The target is a hemerythrin family protein from a Rhodocyclaceae bacterium. Its binding site is a mostly helical surface, where a hydrophobic patch lies among charged and polar side chains next to an acidic loop.

Target sequence: MQTIQWSADYSVGDDEIDRQHRQLIAVINRLGQLLSGGVDADGATPQQIFDMLADYVTSHFAYEEQRMIDAGYPLDKVEAHRGEHRRILKSLQRFEMQLEDGDDAALEELMPFLYGDWLTNHICAVDSDYADTLAAARKPG

The binder is a 67-residue minibinder that meets this site with two helices.

Starting sequence: QLIDRNGRVYRFDATAASRDRVMGVLADEIKYLKRNPDDGRSPAERARQRADLDEMRDAVFDWLAAQ

Modelled complex:
Amino acid sequence: MQTIQWSADYSVGDDEIDRQHRQLIAVINRLGQLLSGGVDADGATPQQIFDMLADYVTSHFAYEEQRMIDAGYPLDKVEAHRGEHRRILKSLQRFEMQLEDGDDAALEELMPFLYGDWLTNHICAVDSDYADTLAAARKPG
Amino acid sequence: QLIDRNGRVYRFDATAASRDRVMGVLADEIKYLKRNPDDGRSPAERARQRADLDEMRDAVFDWLAAQ
Repeated sequence: MQTIQWSADYSVGDDEIDRQHRQLIAVINRLGQLLSGGVDADGATPQQIFDMLADYVTSHFAYEEQRMIDAGYPLDKVEAHRGEHRRILKSLQRFEMQLEDGDDAALEELMPFLYGDWLTNHICAVDSDYADTLAAARKPG
Repeated sequence: QLIDRNGRVYRFDATAASRDRVMGVLADEIKYLKRNPDDGRSPAERARQRADLDEMRDAVFDWLAAQ
């Protein structure tokens, strides 16, 4: 599976959100490398990396939602965005439970979910909707 | 540093064994806090623990991403 590299096209115009997205991309790529049969030089296991990733995603989504609210993004659009975040978090919770139960098939589905549903669809398409609003909110009026 | 629910202290340092232990303990503490909302600690104590876990998780995530 080919890794995803950060591109300026993924920027949403907010330095901290962009930083978090870069971190998430890097850690997801690391998990993918490990699941493809690689060995982590520091002994991290796929479960450990997934657990850290899932918790970081929860905090990241909360940060995004608060930034959208503080920037004055329309509340109905904020709620639609929260809906997408809840769908992703629910899927991550399902993977967490499957992995704890020893369901090895879950590992085969995890990376397509992370790269497809979350990285490509969410960061590149859904998050870009608020980029102009966040940039405008930071400018002096 | 990380302090688990029994008060044991862990440091995230340069050795692979220390990092592996911290990640395992951190994941366990996060899951415990999430899955045991009525664990006998006050809301203030739980909020402090969540904040301490957040800080350590961010440090671990920065390290993971740097590879």

Every structure and binding effect described here is computed rather than measured. Each variant is compared with the baseline, the best design up to that point.

## Variant 1: R50E

What happens when R50E reverses a charge on the binder's second helix?

Prediction: The substitution is predicted to impair binding. Binder Arg50 forms a salt bridge with target Asp55, whereas glutamate finds no lasting partner and would probably be repelled by that aspartate.

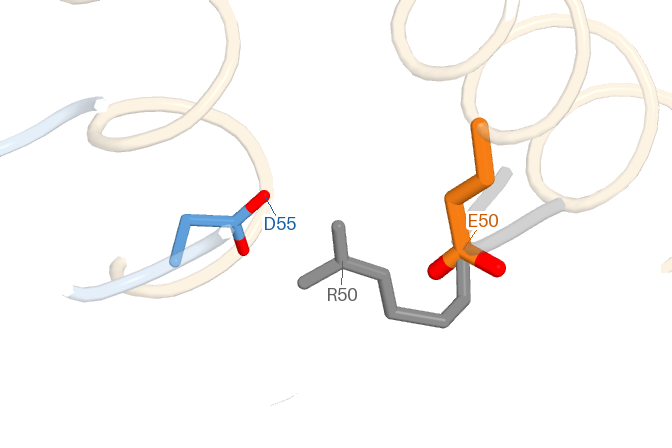
R50E beside target Asp55, with the old side chain in gray, the new one in orange and target residues in blue. Throughout, dashed lines are the polar contacts of just the one model drawn; the discussion ignores those that don't recur across predictions.

## Variant 2: F61Q

How does the second helix respond to F61Q, which trades an aromatic ring for an amide?

Prediction: This is predicted to be strongly deleterious. Binder Phe61 rests against target Gln23, Val27, Met52, Leu53 and Tyr56, and the glutamine variant cannot be placed reliably. Burying a polar amide in this largely hydrophobic patch is likely costly.

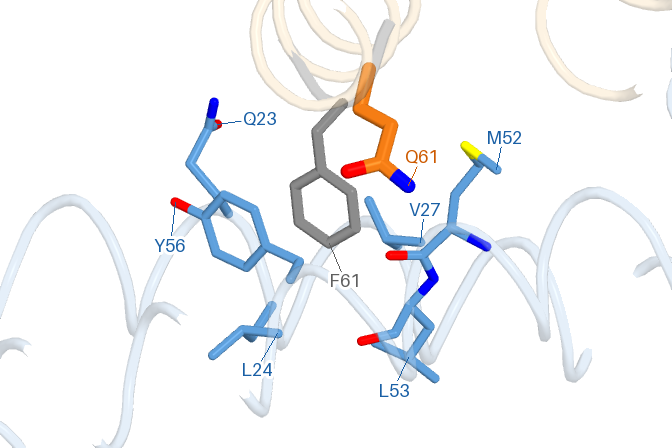
F61Q overlaid on the earlier pose, with target Gln23, Leu24, Val27, Met52, Leu53 and Tyr56.

## Variant 3: K31A

What follows when K31A trims a lysine on the first helix?

Prediction: Binding is predicted to be impaired. Binder Lys31 forms salt bridges with both Asp51 and Glu100 of the target. Alanine has neither the charge nor the reach to keep them.

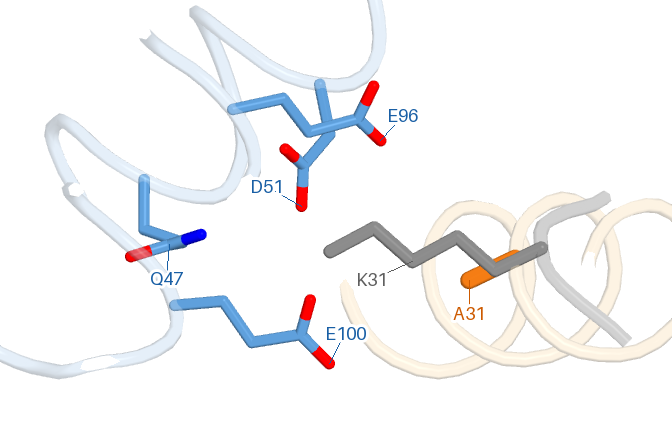
K31A with target Gln47, Asp51, Glu96 and Glu100.

## Variant 4: D54W

What does D54W do by replacing a second-helix acid with tryptophan?

Prediction: It is predicted to impair binding severely. Binder Asp54 sits near the like charge of target Asp55, so replacing it looks attractive, yet no dependable binding arrangement emerges. Tryptophan may be too bulky for the space.

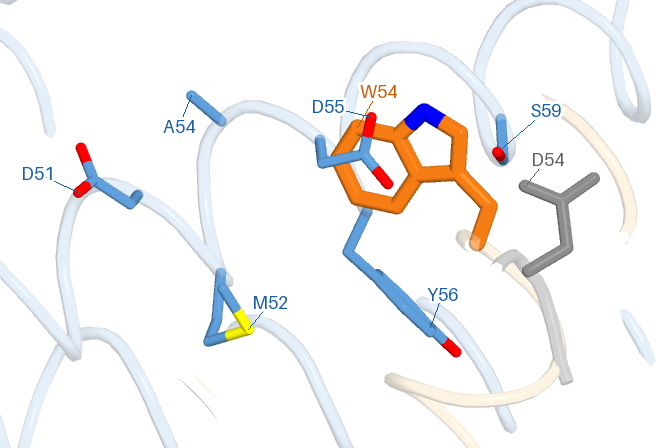
D54W overlaid on the earlier pose, with target residues including Met52, Asp55 and Tyr56.

## Variant 5: M23R

How does M23R, a new positive charge on the first helix, fare?

Prediction: The change is predicted to be deleterious. Binder Met23 lies against target Ala44, while the arginine variant's placement is uncertain. Despite the acidic loop nearby, this spot may prefer a nonpolar side chain.

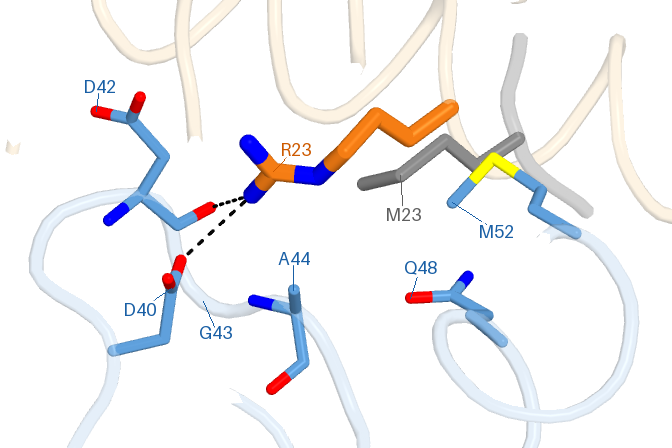
M23R with target residues including Asp40, Asp42, Ala44 and Met52.

## Variant 6: K34A and L64Q

What comes of combining K34A on the first helix with L64Q on the second?

Prediction: Together they are predicted to impair binding greatly. In the baseline, binder Lys34 pairs with target Glu96, and binder Leu64 nestles against target Val27 and Arg30. The variant has no trustworthy bound model, and losing either the charge or the hydrophobic side chain could be responsible.

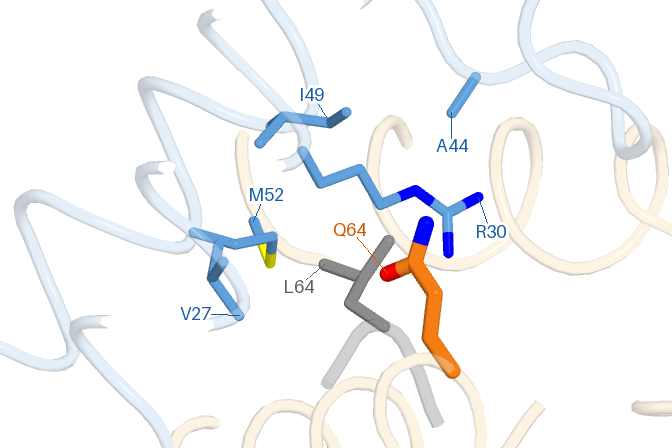
L64Q overlaid on the earlier pose, with target Val27, Arg30, Ala44, Ile49 and Met52.

## Variant 7: F61V

What if F61V puts a small, branched side chain in place of the ring?

Prediction: The substitution is predicted to be neutral, and the baseline stays. Binder Val61 still meets target Gln23 and Val27 but no longer reaches Met52, Leu53 or Tyr56. New contacts, such as binder Ala27 against target Met52, may compensate. Set beside F61Q, this suggests that hydrophobicity matters more here than size.

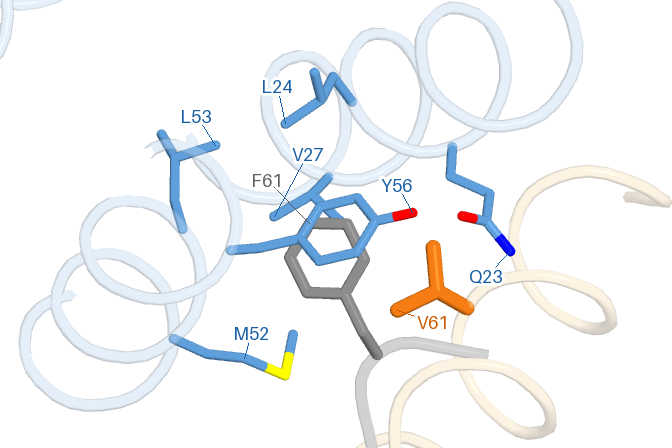
F61V with target Gln23, Leu24, Val27, Met52, Leu53 and Tyr56.

## Variant 8: A65R

What is the effect of A65R, near the end of the second helix?

Prediction: It is predicted to be highly deleterious. Binder Ala65 fits against target Gln23, and with arginine the complex cannot be modelled confidently. Crowding, or repulsion from target Arg19, is a plausible cause.

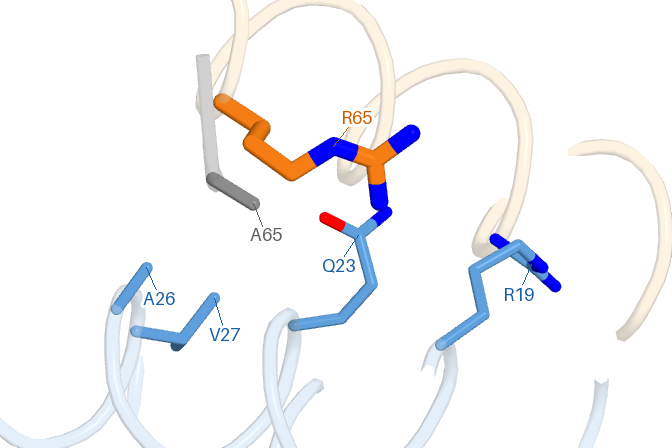
A65R overlaid on the earlier pose, with target Arg19, Gln23, Ala26 and Val27.

## Variant 9: G24A

Does G24A, one added methyl group on the first helix, make a difference?

Prediction: It is predicted to improve binding, and G24A joins the baseline. Binder Gly24 only grazes target Gln48, whereas alanine settles against target Ala44. Binder Asp20 also gains a salt bridge to target Arg30, although two other salt bridges are lost. Alanine may help both by filling space and by stabilizing the helix.

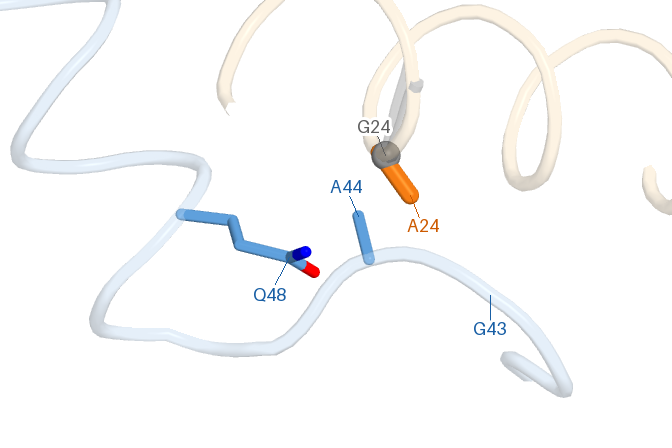
G24A with target Gly43, Ala44 and Gln48, the old binder overlaid on the new pose.

## Variant 10: D20G and K34R

How do D20G and K34R, both on the first helix, act together?

Prediction: The pair is predicted to be beneficial, and both are carried forward. Binder Asp20 bridges to target Arg30 but lies near the like charge of target Asp40; glycine gives up both and just brushes target Asp42. At binder position 34, the salt bridge moves from target Asp55 to Glu96. The binder also shifts, bringing its Ala16 and Arg19 onto target Asp42. Neither substitution can be credited alone.

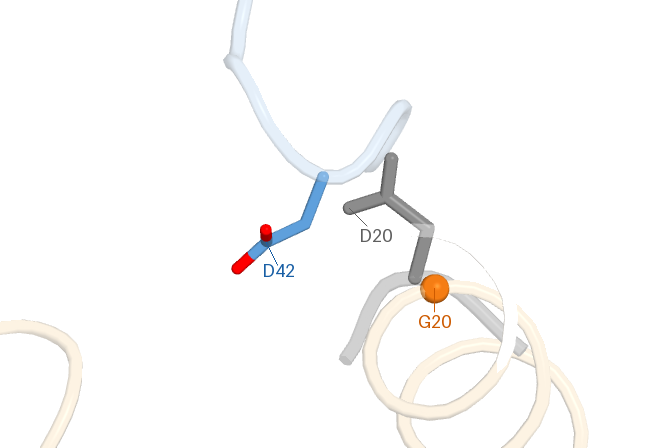
D20G with target Asp42, the old binder overlaid on the new pose.

## Variant 11: A16S and L64N

What happens when A16S and L64N add a polar group to each helix?

Prediction: Binding is predicted to be sharply impaired. Binder Ser16 hydrogen bonds to target Asp42, which alanine rests against, and to the Ala41 backbone. Binder Asn64 keeps leucine's contact with target Val27 and hydrogen bonds to Arg30, but loses Ile49. Nearby hydrophobic contacts also disappear, and the new hydrogen bonds apparently cannot repay that loss.

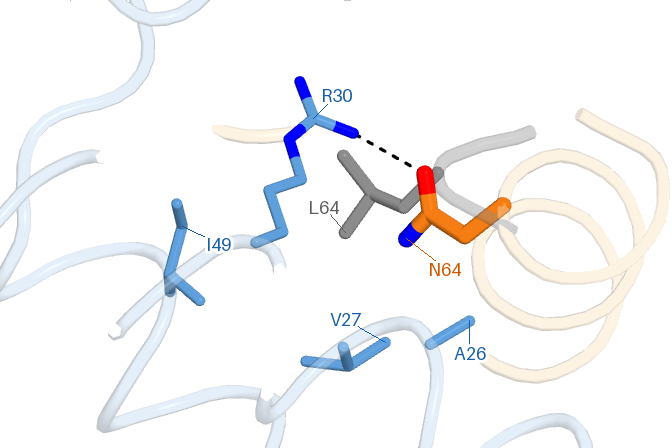
L64N with target Ala26, Val27, Arg30 and Ile49.

## Variant 12: R50A and A65T

How does the second helix fare with both R50A and A65T?

Prediction: The combination is predicted to be strongly deleterious. Binder Ala50 loses arginine's salt bridge to target Asp55, while Thr65 presses against target Ala26, which alanine only skims. The lost bridge echoes R50E, though threonine's weaker helix preference may contribute.

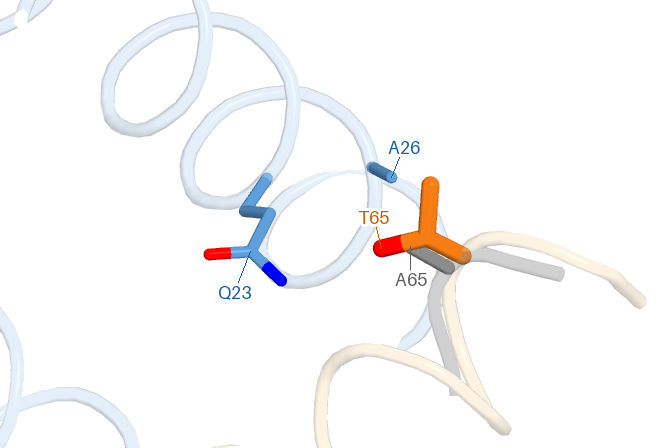
A65T with target Gln23 and Ala26.

## Variant 13: R35Y and F61L

What results from R35Y on the first helix plus F61L on the second?

Prediction: The pair is predicted to be neutral and is not kept. Binder Tyr35 replaces salt bridges to target Glu96 and Glu100 with packing and a hydrogen bond to Glu96. Binder Leu61 holds target Val27 and Tyr56 but releases Met52 and Leu53. This fits a tolerance for smaller hydrophobic residues at 61, although the two effects could offset each other.

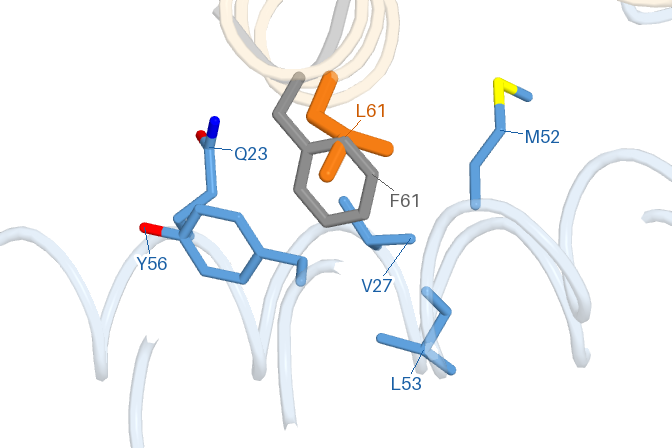
F61L with target Gln23, Val27, Met52, Leu53 and Tyr56.

## Variant 14: A59K

What does A59K bring by adding a lysine to the second helix?

Prediction: This substitution is predicted to improve binding and enters the baseline. Neither residue makes a lasting target contact, and binder Leu64 merely trades packing against target Arg30 for a backbone hydrogen bond. The contacts do not explain the gain, though extra positive charge might suit this acid-rich site.

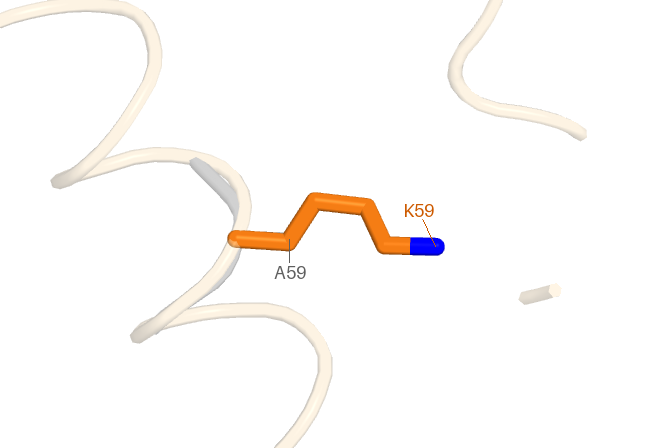
A59K, with no target residue close enough to draw.

## Variant 15: A65Y

What if A65Y places an aromatic ring near the binder's end?

Prediction: The ring is predicted to impair binding. Binder Ala65 lightly touches target Gln23 and Ala26, while tyrosine leans on Arg22 and Ala26. Some contacts form elsewhere, but binder Lys31 and Arg57 lose packing against target Asp51 and Asp55, respectively. Bulk here may disturb the wider interface.

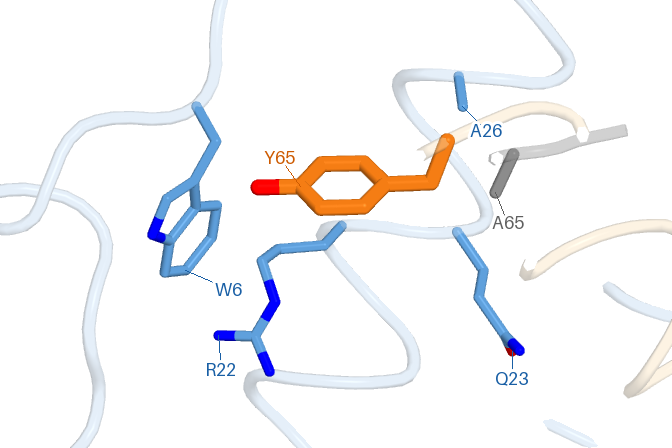
A65Y with target Trp6, Arg22, Gln23 and Ala26.

## Variant 16: R34I

How does R34I, a switch from charged to hydrophobic on the first helix, play out?

Prediction: It is predicted to be highly deleterious. Binder Arg34 forms a salt bridge with target Glu96, whereas isoleucine scarcely reaches target Asp55. Consistent with the variants containing K34A and K34R, the position seems to need a long, positive side chain.

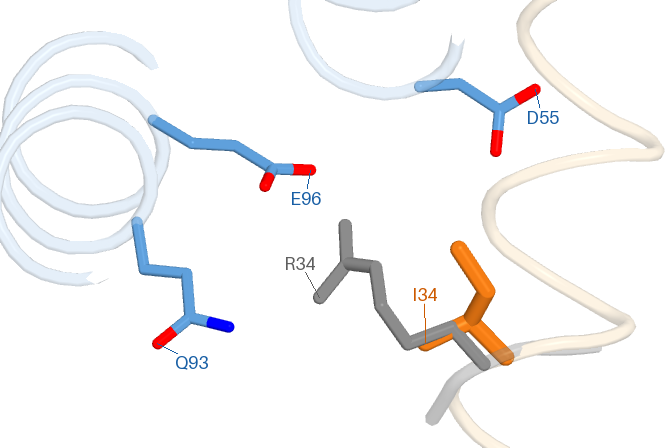
R34I with target Asp55, Gln93 and Glu96.

## Variant 17: A27Y

What follows when A27Y enlarges a residue midway along the first helix?

Prediction: Tyrosine is predicted to impair binding severely. Binder Ala27 sits against target Gln48, and the variant finds no convincing fit. There is probably too little room for a ring.

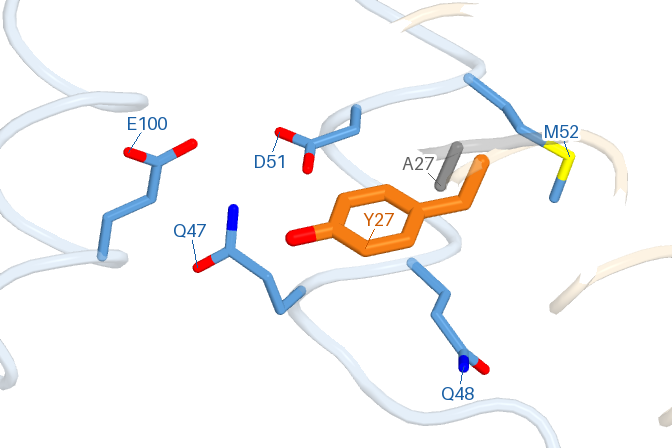
A27Y with target Gln47, Gln48, Asp51, Met52 and Glu100.

## Variant 18: R19K

What happens when R19K exchanges one positive residue for another on the first helix?

Prediction: The exchange is predicted to be strongly deleterious. Binder Arg19 lies against target Asp42 and forms a salt bridge with it, but lysine holds no stable contact. Binder Met23 also leaves Asp42, and binder Trp63 trades its hydrogen bond there for packing. Arginine's broad guanidinium group may secure this loop in a way lysine cannot.

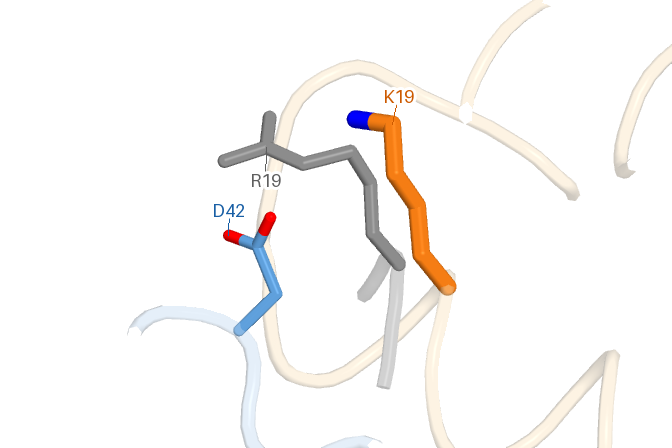
R19K with target Asp42.

## The final design

The best design is variant 14, which carries D20G, G24A, K34R and A59K. Together they are predicted to improve binding greatly over the start.

Final sequence: QLIDRNGRVYRFDATAASRGRVMAVLADEIKYLRRNPDDGRSPAERARQRADLDEMRDKVFDWLAAQ

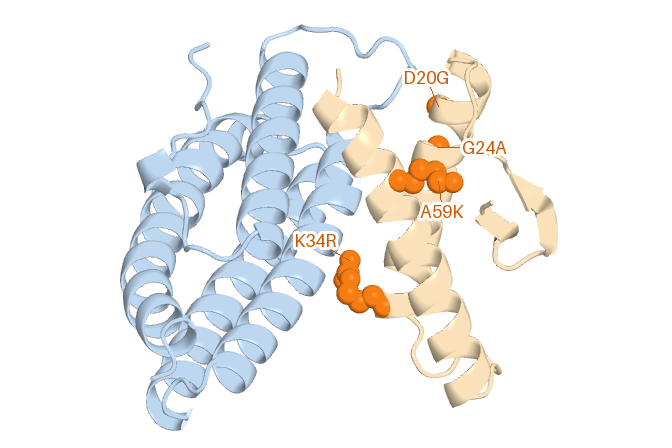
The final complex, with the target in pale blue, the binder in pale orange and side chains that differ from the start as orange spheres.

## What this target wants

The predictions favor a hydrophobic center, with binder Met23, Leu26, Val60, Phe61 and Leu64 covering the patch around target Val27, Ile49 and Met52. Position 61 appears to tolerate smaller nonpolar residues. Around this center, they favor positive side chains that reach the target's acids: binder Arg19 to Asp42, Lys31 to Asp51 and Glu100, Arg34 to Glu96, and Arg50 to Asp55. Alanine is preferred at binder positions 24, 27 and 65, and lysine at 59 helps without direct contact.

The predictions argue against bulky residues at binder positions 27, 54 and 65, polar or charged ones at 23, 61 and probably 64, and loss of positive charge at 31, 34 or 50. At position 19, charge alone seems insufficient, and they favor arginine over lysine.